Changing a minibinder for a WXG100 protein

The target is a WXG100 family type VII secretion target from Nocardiaceae.

Target sequence: MRKQMTQSRCAYRFSTLSESEAEFAVELDGLQTLATRLDGLIESIDRNVAELSAQAASVRSYWTGEAADAYTERHLAWHAAVSELTDEIFNVQARLRNAHHQYSDAVATNLRMLGRG

Starting binder: SLEGEVLELFRRILIALRLAFMLDSPELIERSKALFREALPIFIAVVENEHDPEKQKKLRKEYEEAMKVLRKIMKKIREKQEELAQ

Predicted structure:
């Protein structure tokens, strides 16, 4: 018996169906759900970073020699790269904050005219 | 606001993907890719529902820049996977 192929396509269709404000409102509700999931992912990332740094420190307390020194150098390079990505997050958020302010004012005005608040 | 929140979400997912790659975590990479896959249609819908041509042009530009970043990250992930397979 052949498996039906319809399952693999359903997950990718909801973006083309935003034809009404009700469907657009459903997509906005999905946005809040995704933001909550992203916060959880970032928390998992932060925990992994902290754990790796703690493990690196613990390993160096009893591991010495040329291989241990190479490990330390790689960890320091890794930590510097992580710090650079943190700076990029800040830079992206600053850009979005400026654009968000301008758009938010327009949307709030339109919603007030429509009686939505 | 809406467009700002969608752009922020989209870009933060891309940074999360970079961090997941640096952590060498297949689980975190797949979680990041799944969030991006779910967020992309919402961003496209926001762009397509913008009626002001100049604002829509700006949103389209932001989308294209974000997709360039995604392609660079995915290229690095593929290259690392190919190195490990050898």
């Amino acid at each position: 018996m052949r498996k039906q192929m319809t399952q693999s396509r359903c997950a990718y269709r909801f973006s083309t169906l935003s034809e009404s404000e009700a469907e657009f409102a459903v997509e906005l509700d999905g946005l809040q759900t995704l933001a909550t999931r992203l916060d959880g992912l970032i928390e998992s990332i932060d925990r992994n970073v902290a754990e790796l740094s703690a493990q690196a420190a613990s390993v160096r307390s009893y591991w010495t020699g040329e291989a241990a020194d190479a490990y330390t150098e790689r960890h320091l390079a890794w930590h510097a790269a992580v710090s650079e990505l943190t700076d990029e997050i800040f830079n992206v958020q600053a850009r979005l904050r400026n654009a968000h302010h301008q758009y938010s004012d327009a949307v709030a005005t339109n919603l007030r005219m429509l009686g939505r608040g | 606001s809406l467009e700002g929140e969608v752009l922020e979400l989209f870009r933060r997912i891309l940074i999360a993907l970079r961090l997941a790659f640096m952590l060498d975590s297949p689980e975190l990479i797949e979680r990041s890719k799944a969030l991006f896959r779910e967020a992309l249609p919402i961003f496209i819908a926001v762009v397509e529902n913008e009626h002001d041509p100049e604002k829509q042009k700006k949103l389209r530009k932001e989308y294209e820049e974000a997709m360039k970043v995604l392609r660079k990250i995915m290229k690095k992930i593929r290259e690392k996977q190919e190195e490990l397979a050898q």

Every structure and binding effect here is computed from models, and none is measured.

Problem: Would changing the binder's I to F at position 15 be predicted to outcompete the parent, our best design so far?

Solution: No, it would plausibly lose badly. I15, in the first helix, rests against target E88 and I89. With F, no reliable complex emerges, suggesting that the ring is too bulky here.

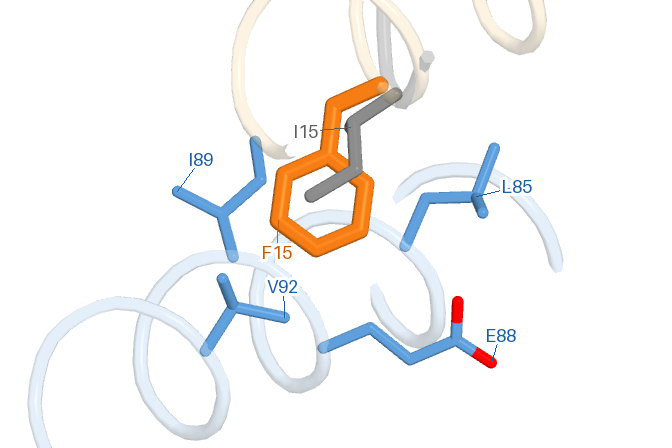
I to F at position 15 near L85, E88, I89 and V92, with the old side chain gray, the new orange and target residues blue. Dashes in these pictures mark polar contacts in a single prediction; a bond that most other predictions lack is treated as absent in the text.

Problem: Is P to T at position 41 expected to harm or help the complex?

Solution: Harm it greatly. P41, in the second helix, has no consistent target contact, yet T leaves the binder's placement uncertain. Contacts do not explain this.

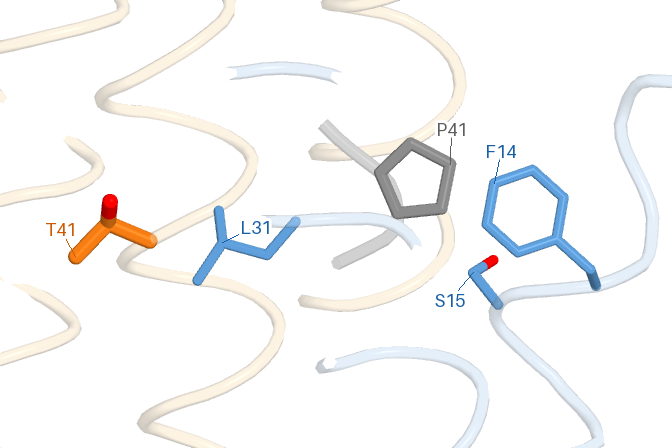
P to T at position 41, with target F14, S15 and L31.

Problem: With R to F at position 18, is predicted binding tighter, looser or the same?

Solution: Much looser. R18, in the first helix, only grazes target L85, and F yields no convincing complex. Perhaps this edge position suits a flexible, charged side chain.

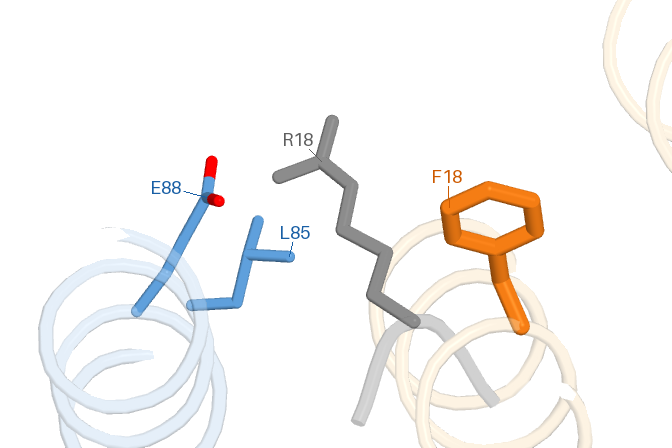
R to F at position 18, with target L85 and E88.

Problem: Briefly, what does I to V at position 42 do to modelled binding?

Solution: Essentially nothing. This second-helix isoleucine brushes target E27, G30, L31 and L34. The binder shifts and valine settles against L31, apparently an adequate substitute.

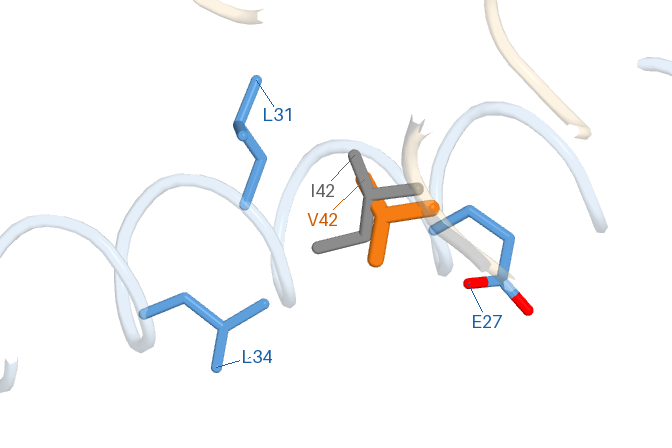
I to V at position 42, with target E27, L31 and L34.

Problem: Would R to E at position 11 be expected to beat the parent?

Solution: Plausibly not; they look evenly matched. R11, in the first helix, has no lasting target contact. Glutamate touches target V92 but approaches the similarly negative E88. The binder shifts, bringing its E8, R12 and I42 against target V92, L38 and E27 respectively, which may offset the repulsion.

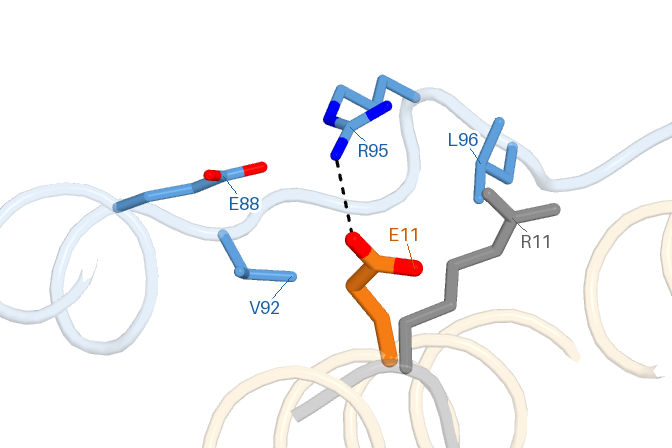
R to E at position 11, with target E88, V92 and R95.

Problem: Is L to Q at position 9 harmful or helpful to the predicted complex?

Solution: Helpful, and this design becomes the parent. In the first helix, L9 lies against target L31 and L34, whereas glutamine meets L31 and A35. Binder E5 and E8 now reach target L96 and V92, and binder R11 forms a salt bridge with target E88. The benefit may come from this better seating of the helix.

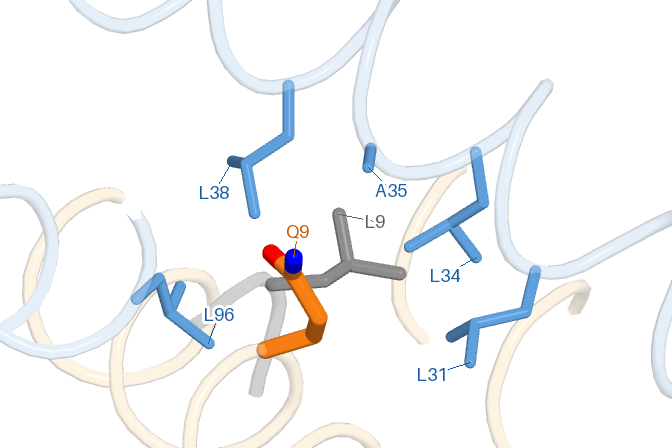
L to Q at position 9, with target L31, L34 and A35.

Problem: What is the computed verdict on R to Q at position 12: tighter, looser or the same?

Solution: Far looser. From the first helix, R12 lays its long chain against target L38, I42, I89 and V92 and pairs its charge with D39. Shorter, neutral glutamine gives no dependable complex, probably because it cannot do both jobs.

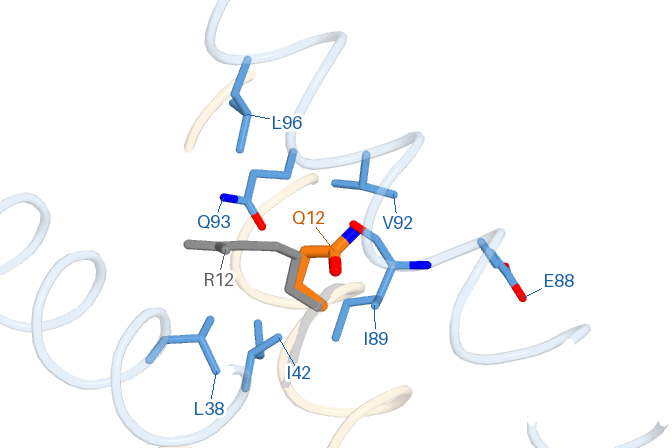
R to Q at position 12, with target L38, I42, I89 and V92.

Problem: How does E to Y at position 8 affect predicted binding?

Solution: It impairs it. E8, in the first helix, touches target V92 and L96 and forms a salt bridge with R95. Tyrosine makes only a hydrogen bond to R95, seemingly a poor exchange. Binder R12 also loses target I89, although binder R11 escapes the like charge of R95.

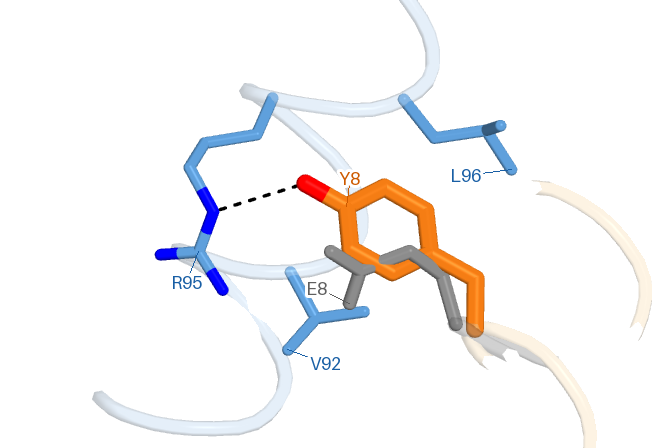
E to Y at position 8, with target V92, R95 and L96.

Problem: Would I to M at position 13 outcompete the parent in the model?

Solution: Plausibly not; it is about a tie. I13, in the first helix, covers target L34 and L38. Methionine keeps L38 while binder E38 picks up L34, so the hydrophobic patch appears similarly covered.

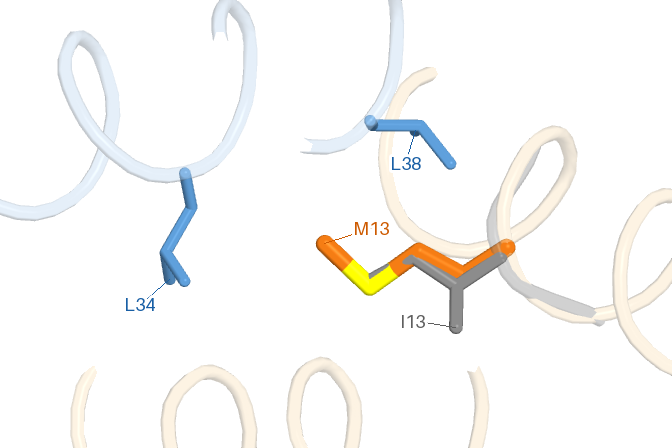
I to M at position 13, with target L34 and L38.

Problem: Should we expect R to E at position 12 to help or harm?

Solution: To harm, severely. Glutamate still touches target L38, I42 and V92, but loses I89 and replaces the salt bridge to D39 with a like charge. Together with glutamine, this suggests that both length and positive charge matter.

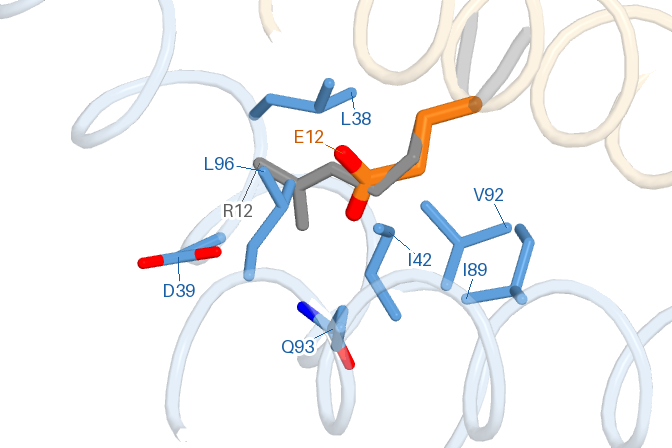
R to E at position 12, with target L38, D39, I42 and V92.

Problem: Tighter, looser or the same: what is predicted for P to Y at position 41?

Solution: Much looser. P41 now just skims target E27, and tyrosine, like threonine, leaves the complex unsettled. Proline may shape the binder's second helix, but contacts cannot tell us.

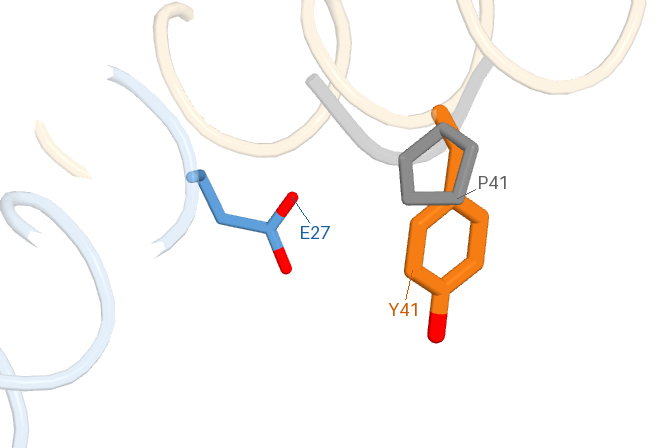
P to Y at position 41, with target E27.

Problem: What does E to R at position 38 do to computed binding?

Solution: It impairs it sharply. Binder E38, in the second helix, forms a salt bridge with target R37. Arginine would set positive against positive, a likely reason that no credible complex appears.

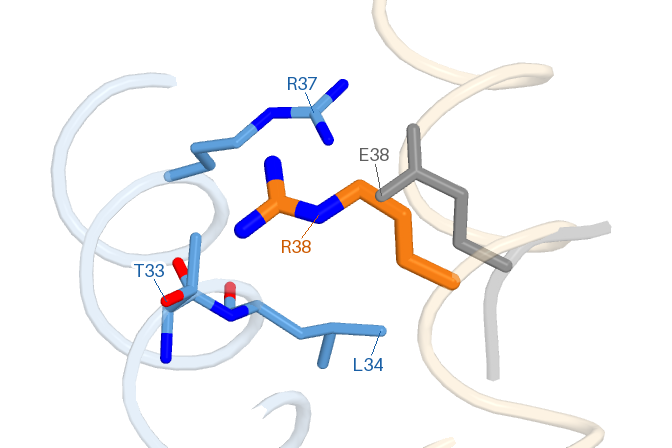
E to R at position 38, with target T33, L34 and R37.

Problem: Would E to Q at position 38 be predicted to outdo the parent?

Solution: No, it would plausibly fall far behind. Glutamine keeps roughly glutamate's shape without its charge, and the binder again finds no definite placement. The attraction to target R37 itself seems necessary.

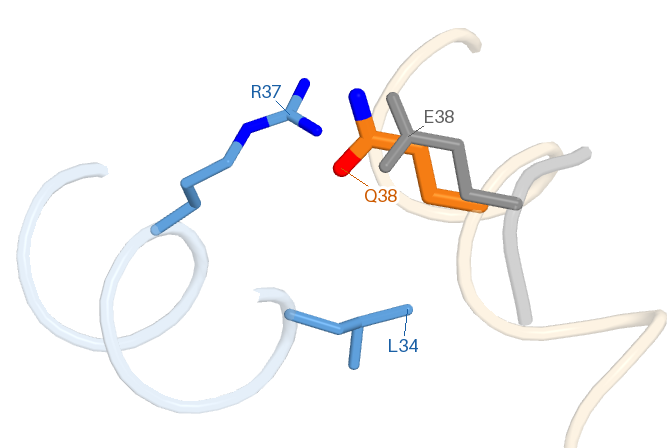
E to Q at position 38, with target L34 and R37.

Problem: Is E to W at position 38 helpful or harmful in the model?

Solution: Very harmful. Tryptophan offers hydrophobic surface near target L34 but no charge for R37, and gives no reliable complex. The missing negative charge is common to every replacement tried here.

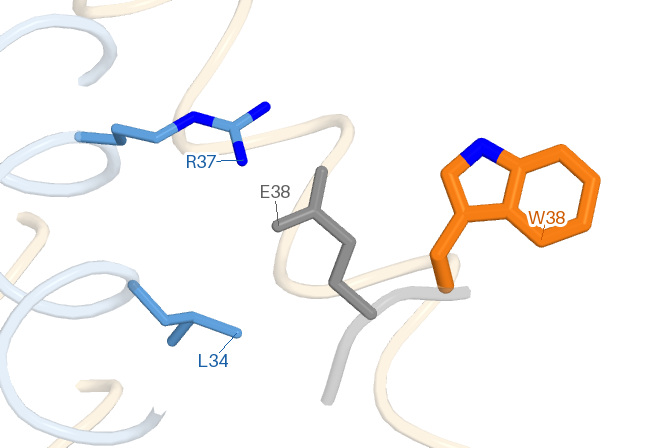
E to W at position 38, with target L34 and R37.

Problem: Does M to V at position 22 make expected binding tighter, looser or the same?

Solution: About the same. M22, ending the first helix, makes a backbone hydrogen bond with target W78 and touches A81 and V82. Valine merely grazes W78 and V82. Binder R11 loses its bridge to target E88 and binder L23 loses target N48, but binder R12 gains a hydrogen bond to the target's A35 backbone, perhaps compensating.

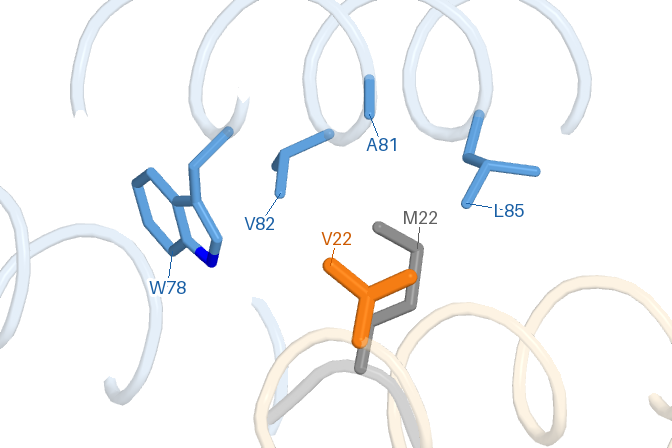
M to V at position 22, with target W78, A81 and V82.

Problem: Briefly, what is the predicted effect of L to Y at position 70?

Solution: It improves binding, and this design becomes the parent. Neither residue, in the third helix, steadily touches the target. Binder R12 gains the hydrogen bond to the target's A35 backbone, while binder Q9 leaves target L31. The effect is presumably indirect, and these contacts do not fully explain it.

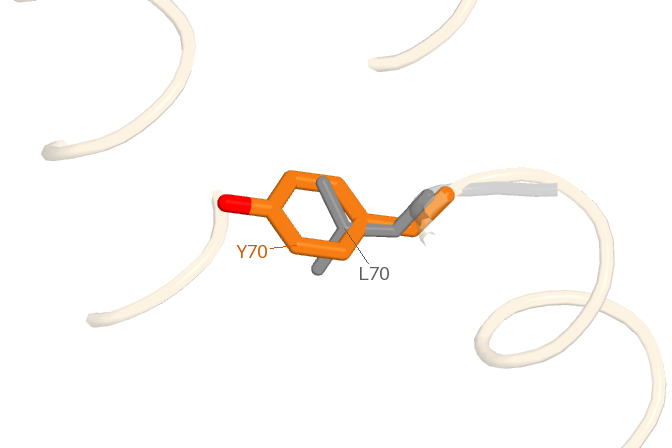
L to Y at position 70, with no target residue near enough to draw.

Problem: Would L to Y at position 28 be expected to outcompete the parent?

Solution: No, it would plausibly lose heavily. Binder L28, in the second helix, nestles against target L41, I45 and N48. With tyrosine the binder docks differently, the ring meeting target L52, H75 and W78 and hydrogen bonding to H75. It may be too large for the original site.

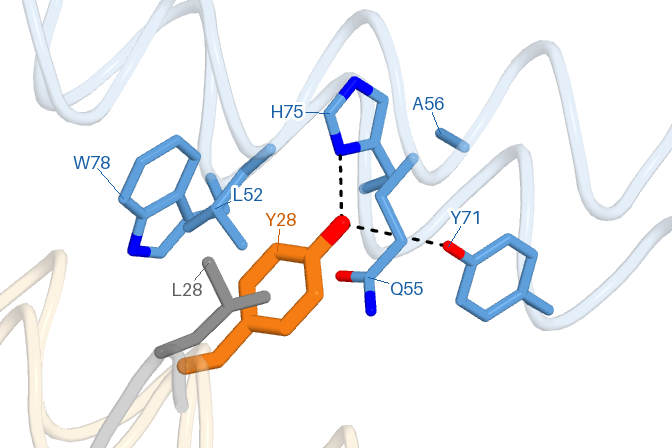
L to Y at position 28, with target L52, H75 and W78.

Problem: Does V to Y at position 6 harm or help the modelled complex?

Solution: It harms it. V6, in the first helix, touches target L31. Tyrosine keeps that contact and hydrogen bonds to the target's E27 backbone, while binder A39 gains target L34. However, binder R12, I42 and N49 lose target I42, L31 and F24 respectively, suggesting that the ring pries neighbouring contacts apart.

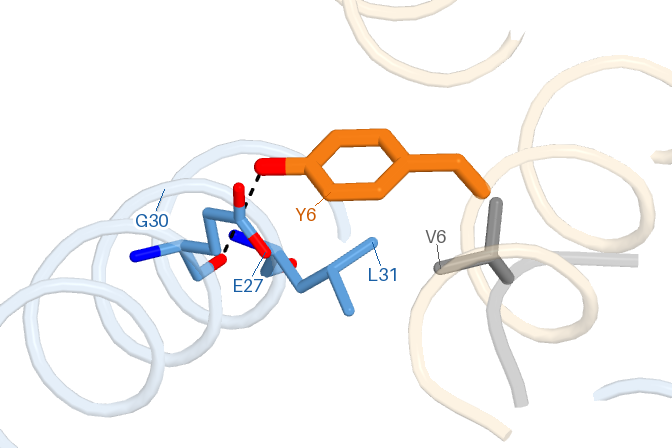
V to Y at position 6, with target E27, G30 and L31.

The best design carries L to Q at position 9 and L to Y at position 70, and is predicted to bind far better than the start.

Final binder: SLEGEVLEQFRRILIALRLAFMLDSPELIERSKALFREALPIFIAVVENEHDPEKQKKLRKEYEEAMKVYRKIMKKIREKQEELAQ

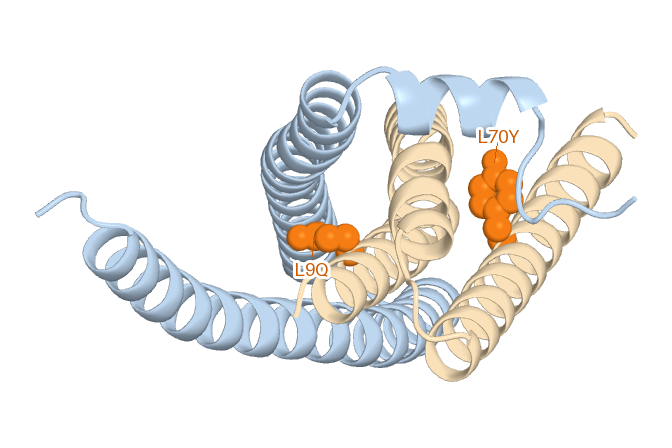
The final complex, with the target pale blue, the binder pale orange and the changed side chains as orange spheres.

What does this target want? The predictions favor complementary charges at binder positions 12, 38 and 8: arginine across the target's hydrophobic face to D39, and glutamates facing target R37 and R95. They favor aliphatic side chains at binder positions 6, 15 and 28, against target L31, I89 and I45 respectively. Binder L19, L23 and L35 extend that packing, though they are untested.

The models also prefer glutamine at 9, arginine at 18, proline at 41 and tyrosine at 70, while binder positions 11, 13, 22 and 42 tolerate the changes tried. They disfavor removing or reversing the charges at 12 and 38, and adding aromatic rings at the interface, even rings that bring a new hydrogen bond.